The target is a DUF47 family protein from a Nitrososphaeria archaeon.

Target sequence: MDRSPGDEGFVEAVIDFLVGVWFLLSEMANLLRRFSMSMEGDLRLHAALASNRLSLLAKNLEDGLSYLGADFLKILSFESLKKEYGTYMAEILEKMAEFLSAFSGRLKAPEAIDVGEEIREFEDAITIAINAFSRIREMVSEYRDDKRAALLTFLLNDLVSDLRLIGVRLQQAKYQLGIP

Starting nanobody, numbered sequentially along the chain: QVQLQESGGGLVQAGGSLTLSCAVSGLTFSDYAMGWFRQAPGKEREFVAAISSGDGSTYYTDSVKGRFTISRDNAKNTVFLQMNSLKPEDTAVYYCAATIFSGIVFGDFRKLIDYWGQGTQVTVSS

The two are predicted to dock like this:
């Protein structure tokens, strides 16, 4: 059954999904910030810039979600997202959490970090996220009877746009660090 | 080598109280968010409470709000769980957990946990 106009359950699931995205982006920014403080030279600068870009993205998302009245504590459960409307969204959050966890684990052995591999991992994650957020944006844009759908569409557009810019900045970082 | 060692478990009557402790070594304790999980027989491990590394914000699962209090002492590298008004359904093995991420606010984000303790048994008799 396709989604019908006025299905507030799906729109609420998108809000909850974006709270999860906000949390995971915020945690990635925090992790990169801590990583940058243990690094030197151009790598330190690029890690700090990536952290700042993610922090700004998360802050913009937080502001939009606050305007929508989102419950930031509600992100404590995948179960609320796994109802009939949110299985895909829950899978995306799981993939983001897995990426974050794996990156954190590699940072426990900083002497073994391959910066080129890390940048490629981030590029791949950004591509997957852009595709997922674009799909969700298309789906929520069809809920024209719900006044929140227009703002959610704009938030998802901004998220995709900012991730594309971050992807461009990663390409620039590879060049400046001498990484093929 | 990181070690998380729980203590303070035992047998207690319903309505009673216990304080769990978790001593942590091998990491920079003030950088880690700390939490408690529990596992009842035949069930999956579930989130109970967390305390952030930064501002000390605390988070609780609904079934323990108002009854359990998590706290930390960074000078002693120790996290505590004060359990009051205990019920038979609180019976479980309680696990200490540590994560570099701020707060363990997500029951289903257990993939973000870096280290686990061995667990301590809490049994609440009716």
């Amino acid at each position: 059954m396709d989604r019908s106009p006025g299905d507030e359950g799906f729109v609420e699931a998108v809000i909850d999904f974006l709270v999860g995205v906000w949390f995971l982006l915020s945690e990635m920014a925090n992790l990169l910030r801590r990583f940058s403080m243990s690094m030197e030279g151009d790598l330190r600068l690029h890690a700090a810039l990536a952290s700042n870009r993610l922090s700004l993205l998360a802050k913009n998302l937080e502001d939009g979600l606050s305007y929508l009245g989102a419950d930031f504590l509600k992100i404590l459960s995948f179960e609320s997202l796994k109802k009939e409307y949110g299985t895909y969204m829950a899978e995306i959050l799981e993939k983001m959490a897995e990426f974050l966890s794996a990156f954190s684990g590699r940072l426990k052995a900083p002497e073994a970090i391959d910066v080129g591999e890390e940048i490629r991992e981030f590029e791949d994650a950004i591509t997957i996220a852009i595709n997922a957020f674009s799909r969700i944006r298309e789906m929520v844009s069809e809920y024209r009877d719900d006044k929140r759908a227009a703002l959610l569409t704009f938030l998802l557009n901004d998220l995709v746009s900012d991730l594309r810019l971050i992807g461009v900045r990663l390409q620039q970082a590879k060049y400046q660090l001498g990484i093929p | 080598q990181v070690q998380l060692q729980e203590s303070g478990g035992g047998l207690v009557q319903a309505g009673g109280s216990l304080t769990l402790s978790c001593a942590v070594s091998g990491l920079t304790f003030s950088d880690y968010a700390m939490g408690w999980f529990r596992q009842a027989p035949g069930k999956e491990r579930e989130f109970v409470a967390a305390i952030s590394s930064g501002d000390g914000s605390t988070y609780y699962t609904d079934s323990v709000k108002g009854r359990f209090t998590i706290s930390r002492d960074n000078a002693k590298n120790t996290v505590f769980l004060q359990m009051n008004s205990l019920k038979p359904e609180d019976t479980a093995v309680y696990y200490c957990a540590a994560t570099i991420f701020s707060g363990i606010v997500f029951g289903d984000f257990r993939k973000l946990i870096d280290y686990w303790g061995q667990g301590t048994q809490v049994t609440v008799s009716s």

All structures and binding changes described here were predicted by computer, not measured in the lab.

## Variant 1

Two CDR3 residues were edited: F to G at position 101 and D to L at position 108. F101 had rested against target E27, L31, L100 and S104, while D108 had hydrogen-bonded to the backbone of target F78 and E79. In this binder, the edits were predicted to impair binding severely, and the starting design remained the template. No reliable pose emerged. Removing the ring probably emptied a largely nonpolar site, though the leucine may also have contributed.

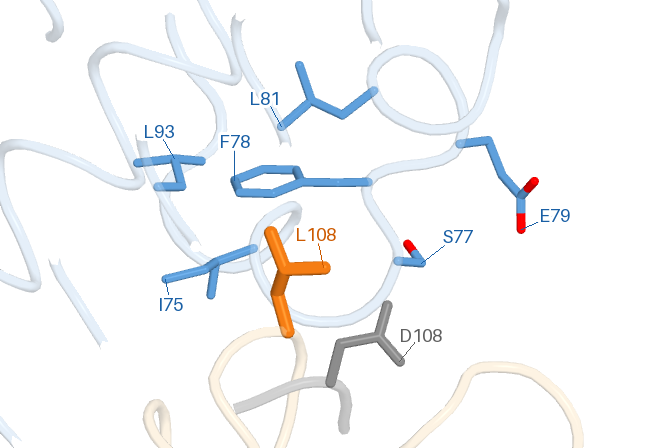
D to L at binder position 108 near target S77, F78 and E79, with the old side chain gray, the new one orange and target residues blue. Throughout, dashed lines are the polar contacts of just the one model drawn; the text follows the consensus of the predictions, so the two can differ.

## Variant 2

The edits were D to E at position 31 in CDR1, F to H at 101, S to R at 102 and Y to W at 115. The backbones of D31 and S102 had hydrogen-bonded to target R34 and E27 respectively, F101 had lain against target L31 and L100, and Y115 had grazed target K108. Judged against the template, the predicted hold was far looser, and the edits were dropped. The complex could not be modelled confidently. Polar histidine may suit those leucines poorly, but no edit was isolated.

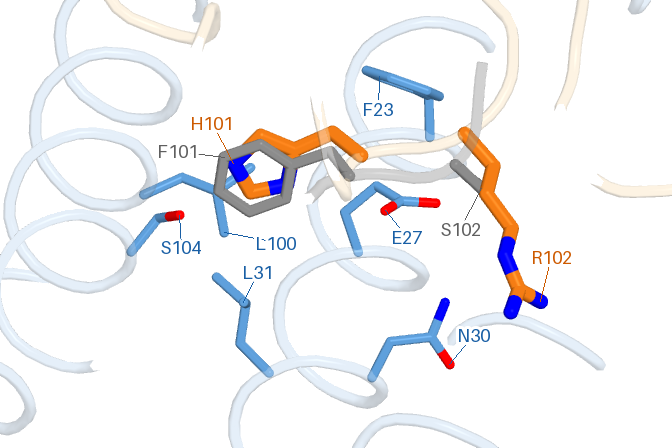
F to H at binder position 101 and S to R at 102, with target E27, L31 and L100.

## Variant 3

This variant changed I to E at position 104 and G to L at 107, both in CDR3. I104 had made no lasting target contact, and G107 had only brushed target L76. With these edits, the modelled hold tightened, and the variant became the template. E104 now lay against target F23, while L107 lightly touched target I75. Glutamate's methylene groups may have supplied packing against the ring, although either edit could have been responsible.

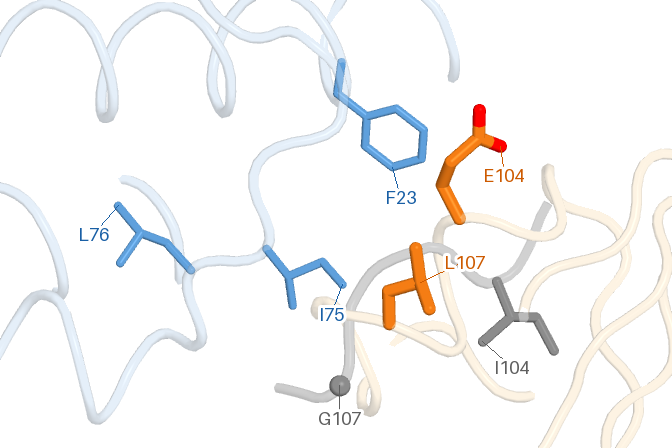
I to E at binder position 104 and G to L at 107, with target F23, I75 and L76.

## Variant 4

The only edit was D to A at position 108, where the template's aspartate had sat against target L76 and S77. The binder was expected to bind more tightly, so alanine was carried forward. A108 nestled against target I75 and F78, and binder Y59 and E104 both gained contact with target L76. A small, uncharged side chain probably let the loop settle closer to this hydrophobic stretch.

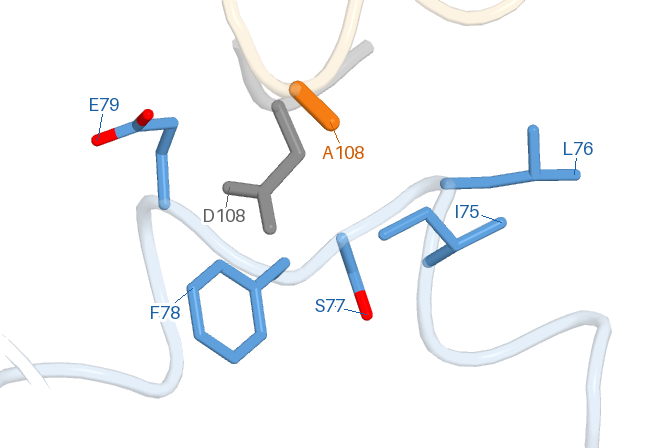
D to A at binder position 108, beside target I75 through E79.

## Variant 5

Y to H at position 59 in CDR2 was paired with R to P at 110 in CDR3. Y59 had leaned on target L76, whereas R110 had no persistent target contact. Introducing the pair improved predicted binding, giving a new template. H59 only skimmed target L76 and P110 made no stable contact, so the contacts did not explain the gain. Proline might have stiffened the loop in a useful shape.

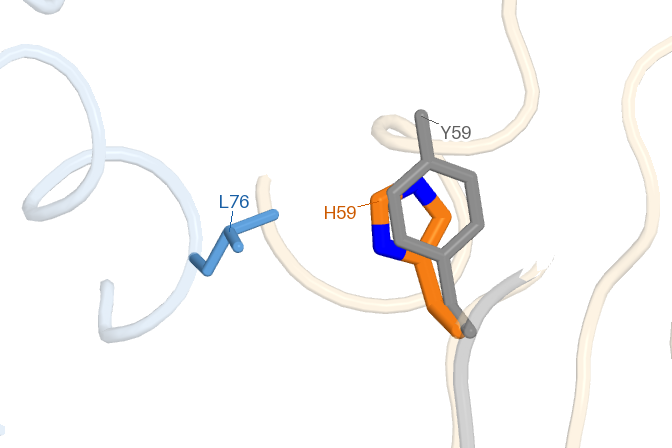
Y to H at binder position 59, with target L76.

## Variant 6

The edits were D to E at position 31, F to L at 101, F to L at 109 and Y to V at 115. In this template, D31 had formed a salt bridge with target R34, and Y115 had lain along target K108. F101 had occupied its site by target L31 and L100, and F109 had covered target F23, L24 and F78. The variant's computed hold was much looser than the template's, and it was discarded. No dependable pose was found. Leucine stays hydrophobic but lacks a broad, flat ring, a plausible cost at both phenylalanine sites.

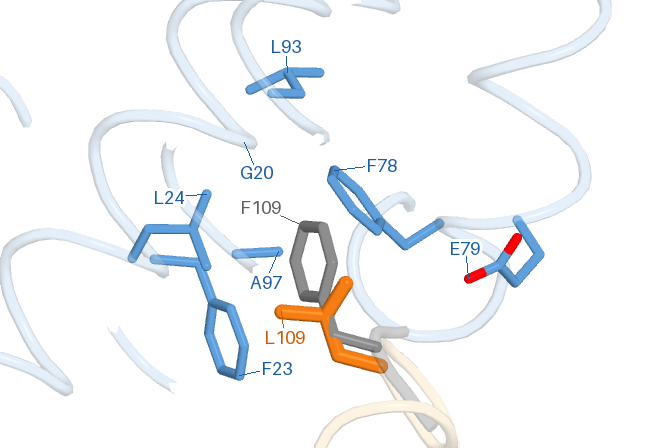
F to L at binder position 109, among target F23, L24, F78 and A97.

## Variant 7

A single edit, A to L at position 108, replaced the methyl group that had touched target I75. The predicted hold loosened sharply, and alanine stayed. L108 reached target F23, I75 and L76, but binder E104 lost its contact with target L76. The larger side chain probably crowded the loop out of its preferred position, outweighing the added hydrophobic contact.

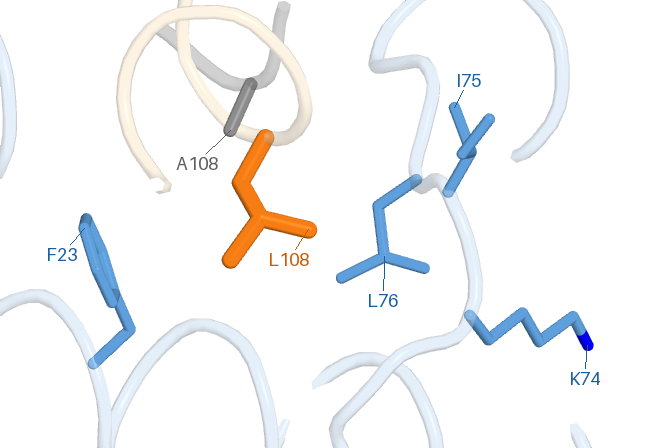
A to L at binder position 108, with target F23, I75 and L76.

## Variant 8

At the end of CDR3, the edits were D to Y at position 114 and Y to W at 115. Both old residues had contacted target K108, with D114 forming a salt bridge. The binder was expected to bind far less tightly, and the template stood. Y114 lay against target G105 and K108 without the salt bridge, W115 still met target K108, and binder K111 gained a salt bridge to target E94. A bulky ring at 114 may have fitted poorly so close to the target helix.

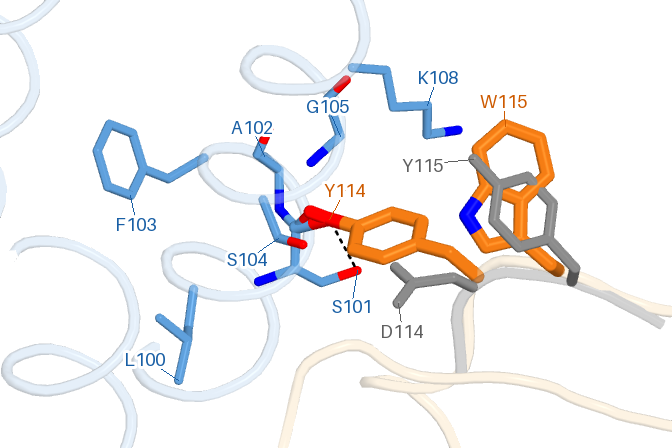
D to Y at binder position 114 and Y to W at 115, with target S104, G105 and K108.

## Variant 9

This variant combined S to K at position 102 with Y to R at 115. S102 had hydrogen-bonded to target E27 through both backbone and side chain, and Y115 had rested on target K108. These edits impaired predicted binding and were not kept. K102 retained the backbone bond and lay against target E27 without forming a salt bridge, while R115 had no consistent contact. Losing the serine hydroxyl and placing a positive charge near the target lysine could each have hurt.

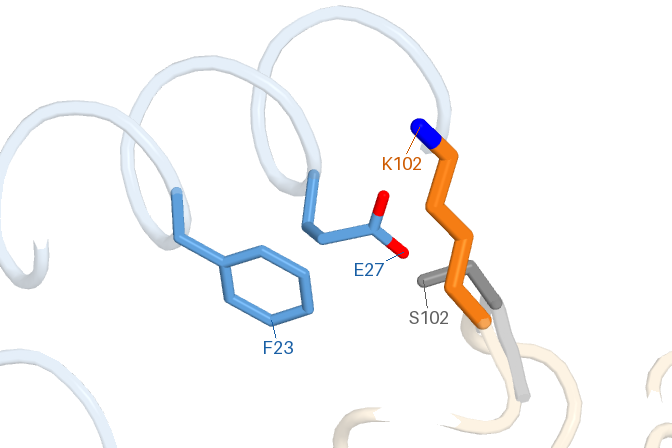
S to K at binder position 102, with target F23 and E27.

## Variant 10

The edits were D to E at position 31 and V to K at 105. D31 had paired with target R34, and V105 had pressed on target F23. Against the template, the modelled hold was much looser, and both were dropped. E31 no longer held target R34, and K105 only grazed target F23, F72 and L73. Binder K111 gained a salt bridge to target E94, but binder E104 and L107 lost their packing. Lysine may have disrupted the hydrophobic patch, and the longer acid may have misplaced its charge.

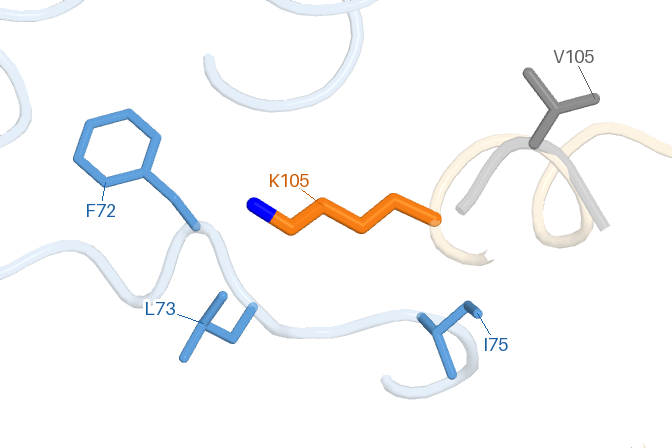
V to K at binder position 105 near target F72, L73 and I75, with the old binder laid onto the new pose.

## Variant 11

The edits were F to I at position 101, S to K at 102, E to W at 104 and F to S at 109. The phenylalanines had filled their sites around target L31 and L24 respectively, S102 had bonded to target E27, and E104 had touched target F23 and L76. The predicted hold loosened greatly, leaving the template in place. The binder could not be placed with confidence. As in variant 6, losing both rings was a likely but unisolated cause.

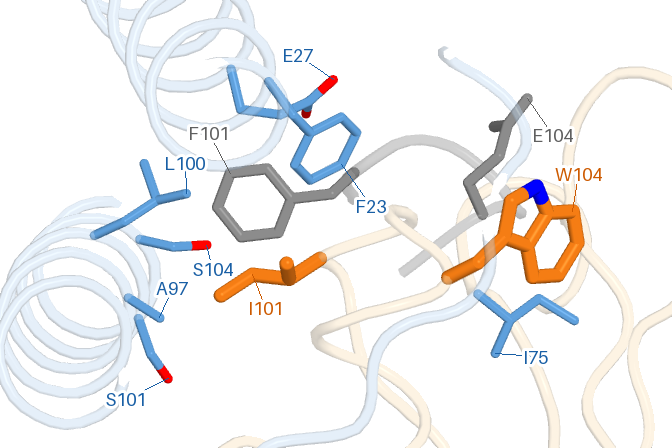
F to I at binder position 101 and E to W at 104, with target F23, E27, I75 and L100.

## Variant 12

Y to W at position 115 was tried alone, replacing the ring that had lain along target K108. The binder was expected to bind about as tightly, and the template was retained. W115 made the same contact, and binder K111 gained a salt bridge to target E94. Either ring apparently suited the lysine's aliphatic stem, which pointed to Y114 as the main problem in variant 8.

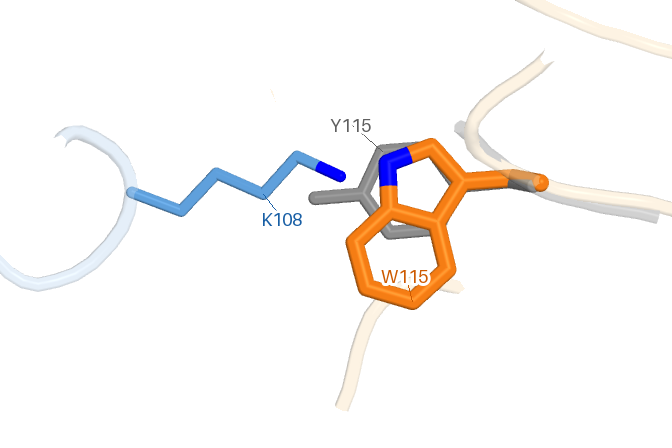
Y to W at binder position 115, with target K108.

## Variant 13

This variant changed E to F at position 104 and L to G at 107. Both old residues had contacted target L76, and E104 had also met target F23. The edits greatly impaired predicted binding and were discarded. F104 lay against target F23, I75 and L76, G107 only brushed target L76 and E79, and binder K111 again paired with target E94. The contacts did not clearly explain so large a loss.

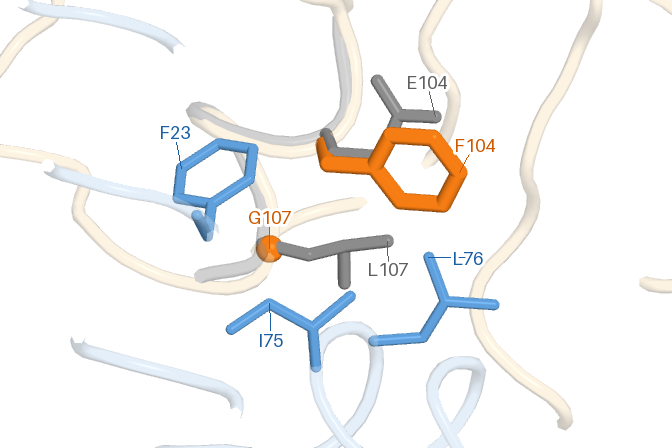
E to F at binder position 104 and L to G at 107, with target F23, I75 and L76.

## Variant 14

The edits were L to W at position 107, which had rested on target L76, and D to Q at 114, which had formed the salt bridge to target K108. The computed hold was looser than the template's, so neither was adopted. W107 barely reached target I75 and S77, and Q114 made a backbone hydrogen bond with target K108. Despite gains at binder S102 and K111, binder E104 lost target L76 and binder F109 lost target F78. Tryptophan's bulk may have displaced the loop.

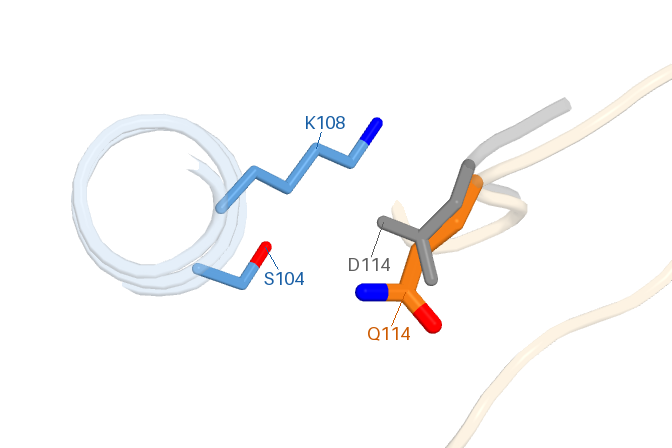
D to Q at binder position 114, with target S104 and K108.

## Variant 15

G to S at position 103 accompanied L to G at 107. G103 had made no regular target contact, while L107 had leaned on target L76. The predicted hold was essentially unchanged, and the template stayed. S103 also lacked lasting contact, but G107 formed backbone-to-backbone hydrogen bonds with target F78 and E79, as did binder A108 with target E79. These bonds may have offset the lost packing. Glycine's acceptance here made F104 the likelier liability in variant 13.

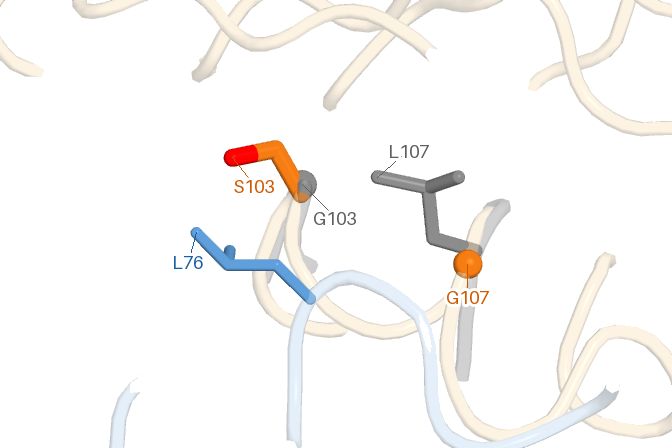
L to G at binder position 107 and G to S at 103, with target L76.

## Variant 16

The edits were L to S at position 107, L to M at 112, D to N at 114 and Y to W at 115. L107 had touched target L76, L112 had sat against target A97, L100 and S101, and D114 and Y115 had contacted target K108. The binder was expected to bind more tightly, and all the edits were kept.

S107 hydrogen-bonded to the backbone of target L76, and the backbones of binder S107 and A108 bonded to that of target E79. M112 reached target L24 while retaining A97 and L100. N114 traded the salt bridge for a hydrogen bond to target S104, W115 stayed on target K108, and binder K111 paired with target E94. Backbone pairing and methionine's longer reach may both have helped, though only W115 had been tested alone, with little effect.

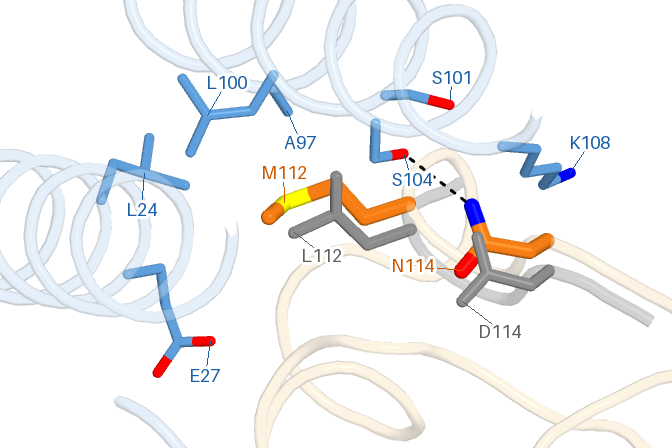
L to M at binder position 112 and D to N at 114, with target L24, A97, L100, S104 and K108.

## The resulting design

Variant 16 was the best overall, with a confidently modelled interface and far stronger predicted binding than the start. It carried H59, E104, S107, A108, P110, M112, N114 and W115.

Final sequence: QVQLQESGGGLVQAGGSLTLSCAVSGLTFSDYAMGWFRQAPGKEREFVAAISSGDGSTHYTDSVKGRFTISRDNAKNTVFLQMNSLKPEDTAVYYCAATIFSGEVFSAFPKMINWWGQGTQVTVSS

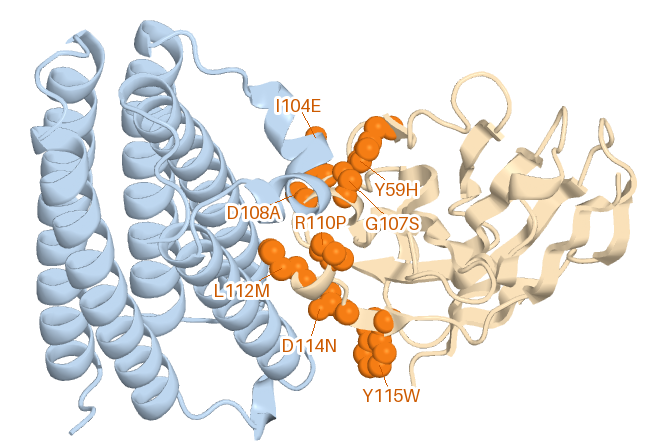
The whole final complex, with the target pale blue, the binder pale orange and side chains that differ from the start as orange spheres.

## What the predictions favored

The predictions favored a hydrophobic CDR3 core on the target's helices: binder F101 against target L31 and L100, F109 against target F23, L24 and F78, V105 on target F23, and leucine or methionine at 112 by target A97. Every variant replacing F101 or F109 lost a reliable pose, although always alongside other edits.

Beside target I75 through E79, small side chains were favored. Alanine at binder position 108 beat both aspartate and leucine, and serine or glycine at 107 allowed backbone pairing. Around the core, the best design placed binder D31 at target R34, S102 at target E27, E104 against target F23 and L76, and K111 at target E94 and E98. Binder position 114 accepted aspartate or asparagine, and 115 either tyrosine or tryptophan.

The clearest thing to avoid was bulk at binder position 108. On the weaker evidence of combined edits, the predictions also disfavored aromatic rings at 104, 107 and 114, positive charges at 102, 105 and 115, and glutamate at 31.